# Side-chain changes in a minibinder against a RelE family toxin

The target is a type II toxin-antitoxin system RelE family toxin from an uncultured Methanobrevibacter species.

Target sequence: MTSKSSNRIFVSKEYRGFLDELKLSNPKLYERLCDKIREIRSNPFKSKFKNLKNTDGYRRARLGKFRIVYFVEGNKILITRIGLRSHVYKKDYTVNNFTINESY

Starting binder sequence: MSAEERALRRVERLGRRALRRLARRRDFTEAEKDYNLAGVLIFLVYDYAERFGPEVVRRRRREILAIARRVGGPDLEREADQALDEWEAEEAEQ

This is the structural model for those sequences.
Amino acid sequence: MTSKSSNRIFVSKEYRGFLDELKLSNPKLYERLCDKIREIRSNPFKSKFKNLKNTDGYRRARLGKFRIVYFVEGNKILITRIGLRSHVYKKDYTVNNFTINESY
Amino acid sequence: MSAEERALRRVERLGRRALRRLARRRDFTEAEKDYNLAGVLIFLVYDYAERFGPEVVRRRRREILAIARRVGGPDLEREADQALDEWEAEEAEQ
């Protein structure tokens, strides 16, 4: 536990399957992804985390060629998309049925 | 069998495993299953491309796309095609 009042990460349910398969197929990249998510959690408004133009407050972080798209609502950080650019920009999600991944 | 051919067979094997596992998820809609499958396959294609480089990717492109089509249909084939285009463009910029 790094902070008692820190932001909380919510990952949409459709990415649970992706994360499970990523951990199995490339655990090193999975750990780097987790590290990046922790960086977002600690300060989601860093200047390197760009605002997405023509969206209502969505931001993105990069891990190599991967993008992590998220939205900040108070102390809640909703990870809505993870993947390559072409995959990441195909759907928008809201918080519906989230499972919190506390392994970050 | 070459290392890159073995790895490409692994892409299909893992893609099909993901398809089967996702099919058993009663907490996902069909659209969510499609989205997750696409993410998994695109990741597997990316990992293959990073491992073997642009010359191998160019040579194997048709087979990669055929795998995507077999795993997730024409829509996933199109997504993989776009992902490979983006991968090649970013590789050339480095």
């Amino acid at each position: 536990m790094t902070s008692k009042s820190s932001n909380r990460i919510f990952v949409s349910k459709e990415y649970r399957g992706f994360l499970d398969e990523l951990k199995l197929s490339n655990p090193k990249l999975y750990e780097r992804l987790c590290d990046k998510i922790r960086e977002i959690r600690s300060n989601p408004f860093k200047s390197k985390f760009k605002n997405l133009k023509n969206t209502d407050g969505y931001r993105r972080a990069r891990l190599g060629k991967f993008r992590i798209v998220y939205f900040v609502e108070g102390n809640k950080i909703l990870i809505t998309r993870i993947g390559l650019r072409s995959h990441v920009y195909k759907k928008d999600y809201t918080v519906n049925n989230f499972t919190i991944n506390e392994s970050y | 069998m070459s290392a890159e051919e073995r790895a490409l067979r692994r892409v299909e094997r893992l893609g099909r495993r993901a398809l089967r596992r996702l099919a058993r998820r009663r907490d996902f809609t069909e659209a969510e299953k499609d989205y997750n499958l696409a993410g998994v396959l695109i990741f597997l294609v990316y990992d293959y491309a990073e491992r073997f480089g642009p010359e191998v990717v160019r040579r194997r492109r048709r087979e990669i796309l055929a795998i995507a089509r077999r795993v997730g249909g024409p829509d996933l084939e199109r997504e993989a095609d776009q992902a490979l285009d983006e991968w090649e463009a970013e590789e050339a910029e480095q």

All structures and outcomes here are computed predictions, and none has been measured in an experiment.

## 1. R21H/N36R

The binder changes R21H/N36R are predicted to weaken binding. They largely remove a positive charge from helix 1 and add a long, charged side chain to helix 2. Neither the starting design, which is the parent sequence, nor this variant is placed reliably on the target, so no contact explains the result.

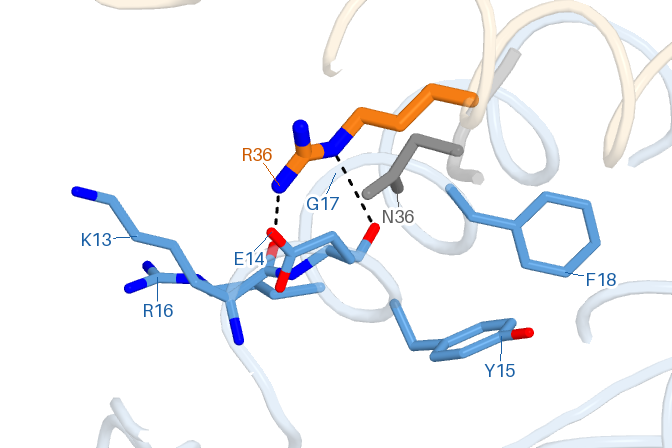
N36R near target E14, Y15, G17 and F18, with the old side chain in gray, the new one in orange and target residues in blue. In every panel, a dashed line is a polar contact in that particular model; the text counts only contacts that most of the models share.

## 2. R10Y/E32W

With R10Y/E32W, predicted affinity falls. Large aromatic side chains replace charged ones in helices 1 and 2. Such rings generally need a matching surface to lie against, but the binder's position remains too uncertain to show whether they find one.

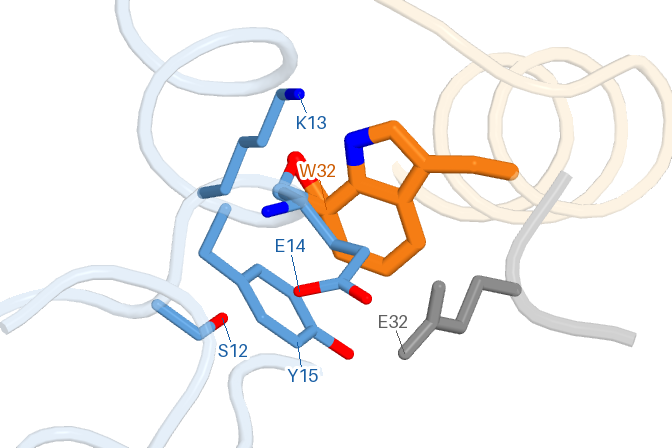
E32W near target S12, K13, E14 and Y15.

## 3. V40N/Y46E

V40N/Y46E ranks worse than the parent sequence. Both changes make helix 2 more polar, exchanging a small hydrophobic side chain for an amide and an aromatic ring for an acid. Losing nonpolar surface may be costly, though no dependable contacts support that reading.

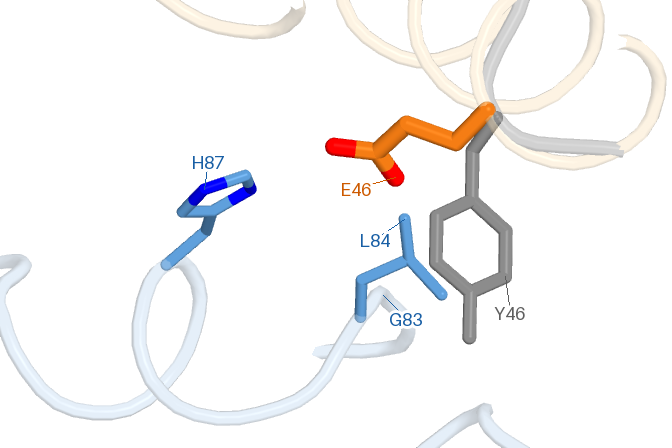
Y46E near target G83, L84 and H87, with the old binder laid onto the new pose.

## 4. R21K/R25Y/F28W/Q82H

The design carrying R21K/R25Y/F28W/Q82H is predicted to bind worse. It keeps the charge at position 21 in helix 1, adds aromatic bulk to the following loop and puts an imidazole in helix 4. The interface stays unresolved, and the loss cannot be assigned to any one change.

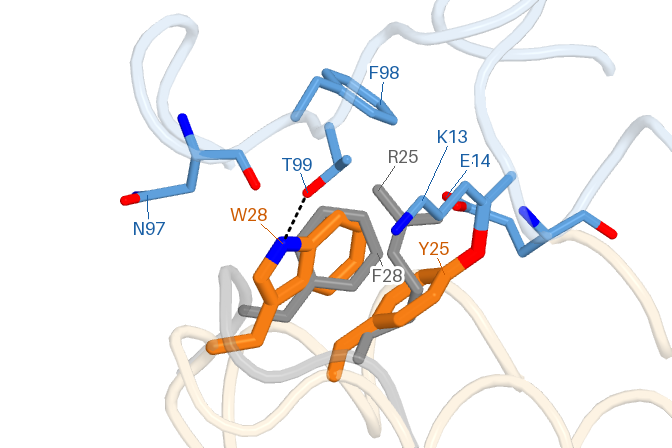
F28W and R25Y near target K13, E14 and F98, with the old binder laid onto the new pose.

## 5. L44D/Y46N

Predicted affinity is lower for L44D/Y46N. Two large, mostly nonpolar side chains in helix 2 become short polar ones. Aspartate and asparagine both favor helices less than leucine does, which could contribute, but there is no trustworthy binding geometry to examine.

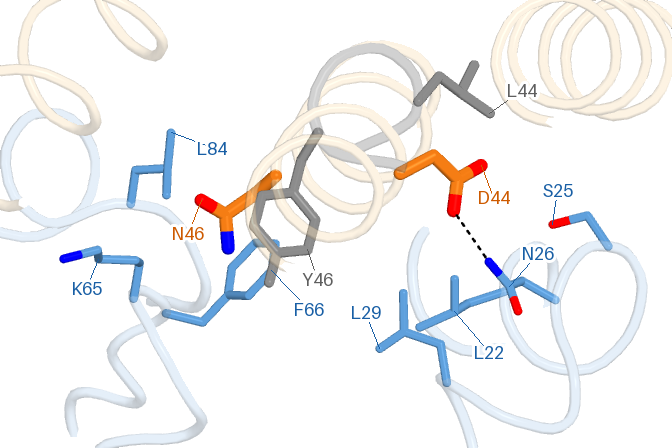
Y46N and L44D near target L22, N26, L29, K65 and F66.

## 6. F43E

F43E alone is predicted to weaken binding. An acid replaces a hydrophobic ring in helix 2. If this position needs to be buried, the cost of stripping water from a carboxylate would account for the loss, although neither model fixes its contacts.

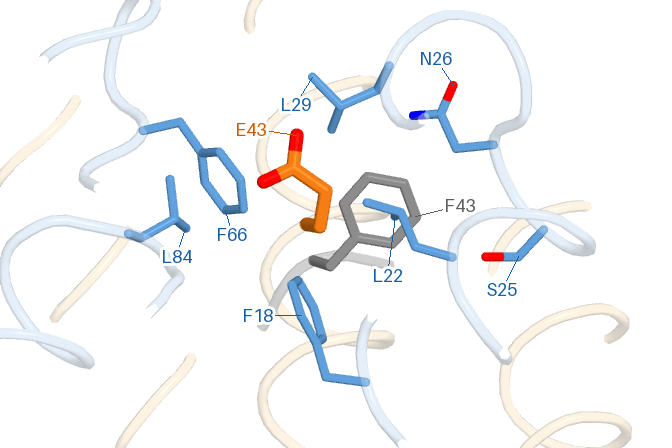
F43E near target F18, L22, L29 and F66.

## 7. A18R/E32L/A38L/I42S

A18R/E32L/A38L/I42S also ranks worse. Alanines in helices 1 and 2 grow larger, while helix 2 also loses an acid and trades isoleucine for a small hydroxyl side chain. The binder still has no settled position, and these effects cannot be separated.

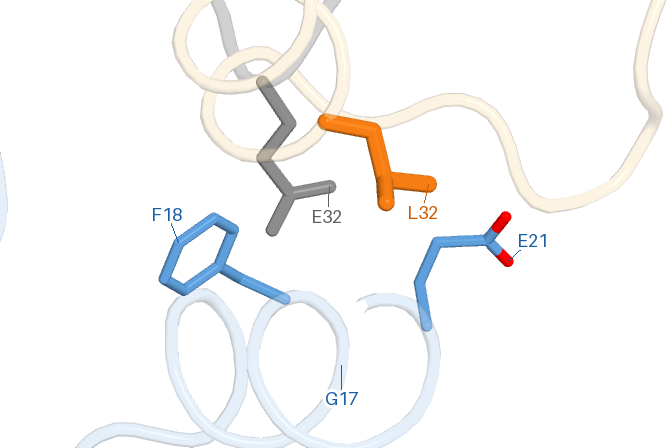
E32L near target G17, F18 and E21, with the old binder laid onto the new pose.

## 8. F28L

F28L leaves predicted affinity about the same. The position, in the loop between helices 1 and 2, stays hydrophobic but loses its ring. With docking uncertain in both models, this says little about the ring's value, and the change is not kept.

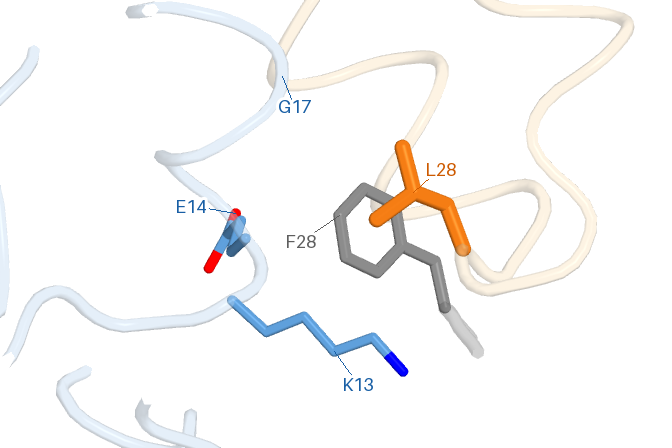
F28L near target K13, E14 and G17.

## 9. L14T

L14T ranks about level with the parent sequence. The smaller, more polar threonine in helix 1 rests against target S25, whereas the leucine had no reliable contact to compare. The contact brings no clear predicted gain, so leucine stays.

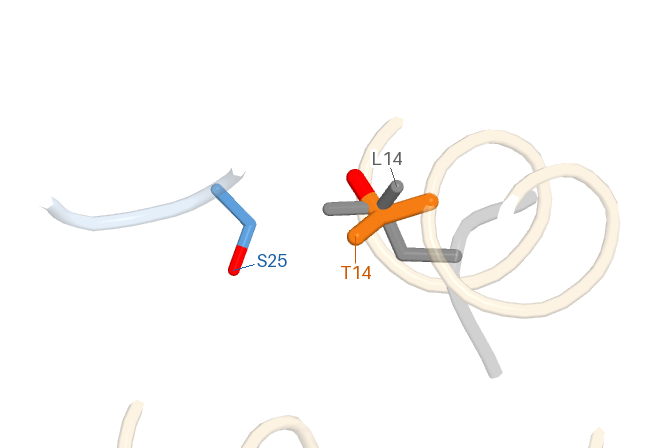
L14T beside target S25.

## 10. E32F/I42D/E50D/E79R

Predicted affinity falls with E32F/I42D/E50D/E79R. In helix 2, an acid becomes aromatic, a hydrophobic residue becomes acidic and another acid is shortened, while a charge in helix 4 is reversed. Both designs that make position 42 polar rank worse, but each carries other changes and neither yields a dependable interface.

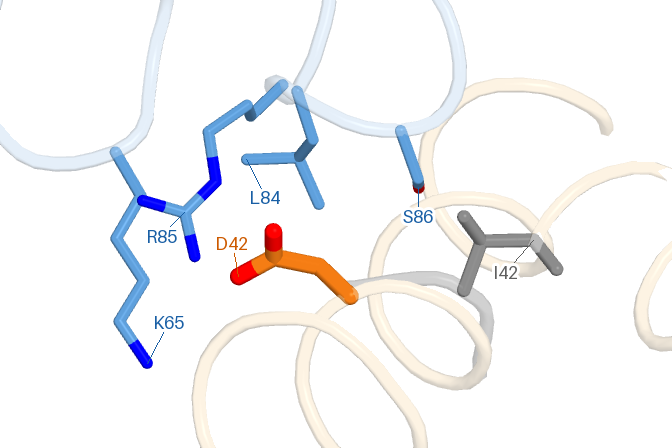
I42D near target K65, L84, R85 and S86, with the old binder laid onto the new pose.

## 11. E32K/F43Y

E32K/F43Y is predicted to bind worse. It reverses a charge in helix 2 and adds a hydroxyl to the ring at position 43. Together with F43E, this is consistent with a dislike of polar groups at 43. However, every design that replaces E32 also ranks worse, and the uncertain models cannot distinguish the two explanations.

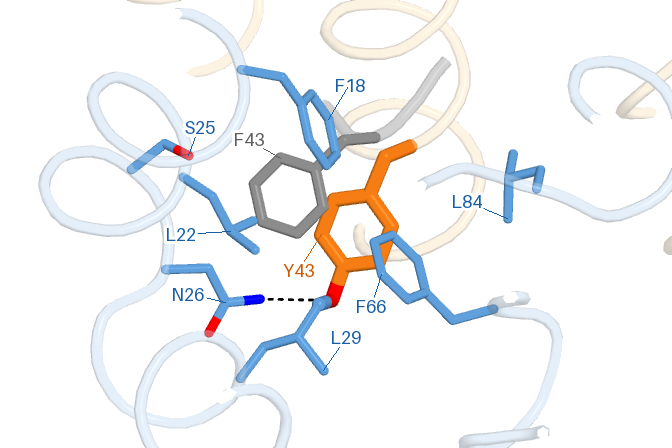
F43Y near target F18, L22, L29 and F66.

## 12. V40A

For V40A, predicted affinity is lower. Alanine suits a helix better than valine, so the loss more plausibly reflects reduced nonpolar bulk on helix 2. The earlier design containing V40N fits this inference, although no contacts can be assigned in either case.

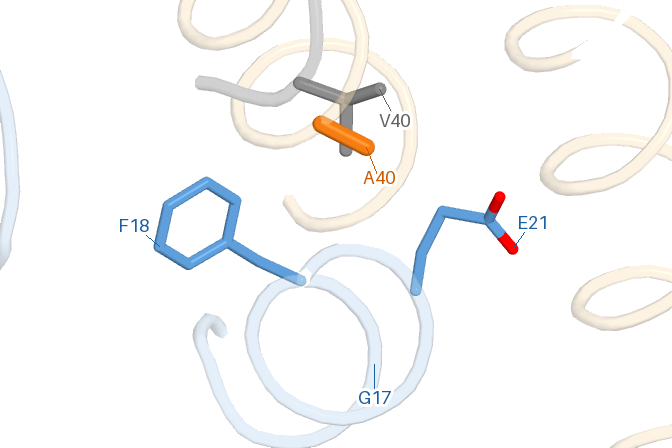
V40A near target G17, F18 and E21.

## 13. Y35F

Y35F is predicted to strengthen binding. The binder now takes a defined position, with F35 of helix 2 lying against target E14 and Y15. Only a hydroxyl is removed, which suggests that a plain ring is easier to bury here than one needing a hydrogen-bond partner. This design becomes the parent sequence.

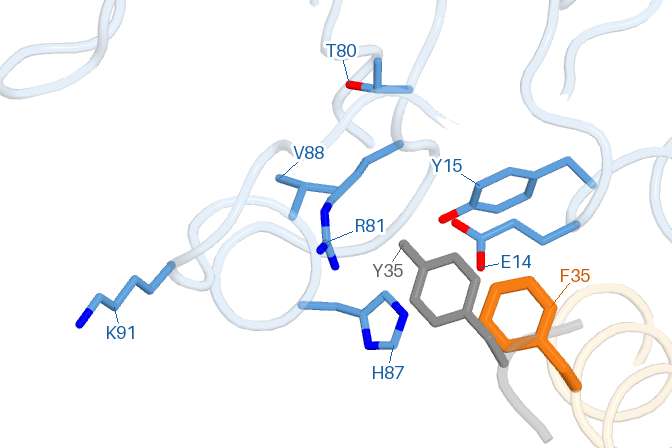
Y35F near target E14, Y15, R81 and H87.

## 14. R25I/D47Q

R25I/D47Q ranks far worse. In the parent sequence, binder R25 in the loop forms a salt bridge with target D20, despite lying near the like charge of target R16. Binder D47 in helix 2 touches target L29 and pairs with target R32.

Neither isoleucine nor glutamine can form a salt bridge, and the variant loses its defined position on the target. The charge pairs probably help hold the binder in place, though their separate contributions are unknown. Both changes are discarded.

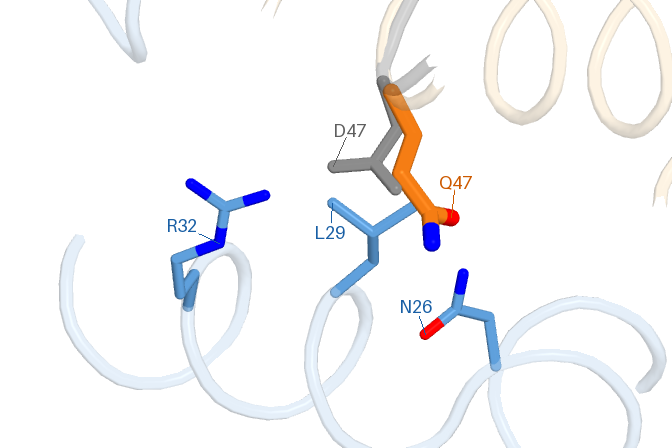
D47Q near target N26, L29 and R32, with the variant laid onto the earlier design's pose.

## 15. L14I/L44H/Y46S/W87L

With L14I/L44H/Y46S/W87L, predicted affinity rises sharply. In helix 1, I14 keeps the leucine's contact with target S25. In helix 2, L44 only rested against target N26, whereas H44 also hydrogen-bonds to it and reaches target L29. Histidine plausibly suits this mixed surface by offering both a flat ring and polar nitrogens, a combination the aspartate tried earlier lacks.

Also in helix 2, Y46 lay against target K65, F66 and L84, while S46 retains only F66. In helix 4, L87 touches target K65 as the tryptophan did. Elsewhere, binder E50 switches its salt bridge from target K65 to R32, binder E86 meets target R85, and binder E93 forms a salt bridge with that arginine.

Removing two bulky rings may let the helices settle differently. Shrinking position 46 is not a general remedy, however, since the earlier designs containing Y46E and Y46N ranked worse. No change is isolated, and all four pass into the parent sequence.

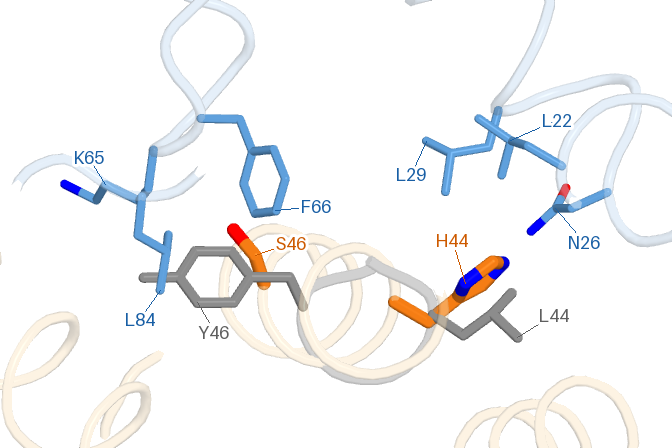
Y46S and L44H near target N26, L29, K65, F66 and L84.

## 16. R17E/G39R

R17E/G39R is predicted to bind better. In helix 1, R17 only grazed target E21, and E17 has no persistent target contact. In helix 2, G39 made marginal contact with target F18, whereas R39 lies against target Y15, F18 and H87. Binder E91 loses a salt bridge with target K65.

Arginine's long chain and flat guanidinium group suit aromatic surfaces, and it favors a helix more than glycine does. Those properties could explain the gain, but G39R is not tested apart from R17E. Both are kept.

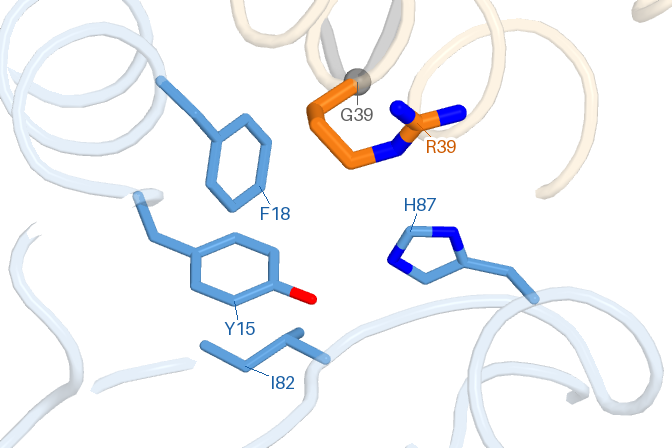
G39R near target Y15, F18, I82 and H87.

## Resulting design

The best design carries L14I/R17E/Y35F/G39R/L44H/Y46S/W87L. It ranks far better than the starting design, and its interface is predicted with confidence.

Final binder sequence: MSAEERALRRVERIGREALRRLARRRDFTEAEKDFNLARVLIFHVSDYAERFGPEVVRRRRREILAIARRVGGPDLEREADQALDELEAEEAEQ

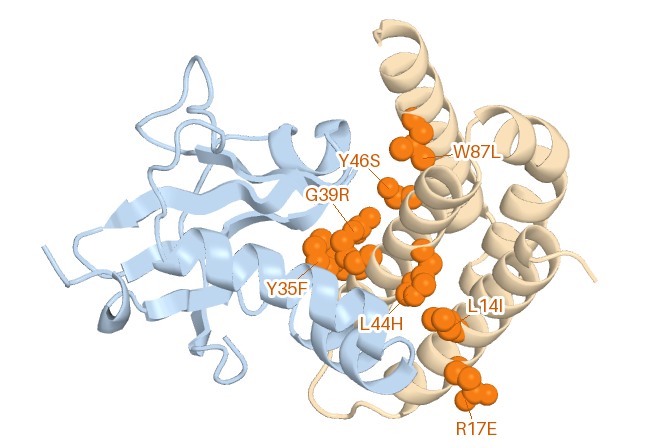
The final complex, with the target in pale blue, the binder in pale orange and side chains that differ from the start as orange spheres.

## What the predictions favor

The predictions favor a largely hydrophobic center on binder helix 2. Binder F43 contacts target F18, L22, L29, L63 and F66, binder V40 meets target F18 and E21, and binder I42 meets target F66 and L84. These contacts offer a likely reason why F43E and V40A fared poorly. Beside them, the models favor a ring without a hydroxyl at binder position 35, against target E14, Y15 and H87.

Around this center, binder N36 hydrogen-bonds to the target backbone at E14, G17 and F18, and binder R10 and H44 hydrogen-bond to target N26. A long side chain at binder position 39, histidine at 44, serine at 46 and leucine at 87 belong to the best-ranked arrangement, though each is supported only in combination.

The rim calls for complementary charge. Binder R21 and R25 pair with target E21 and D20, respectively. Among the binder's acids, D27 pairs with target R16, D47 and E50 with target R32, E90 with target R62 and R67, and E93 with target R85. The predictions argue against putting charge at binder position 43, trimming V40 or neutralizing R25 and D47 together.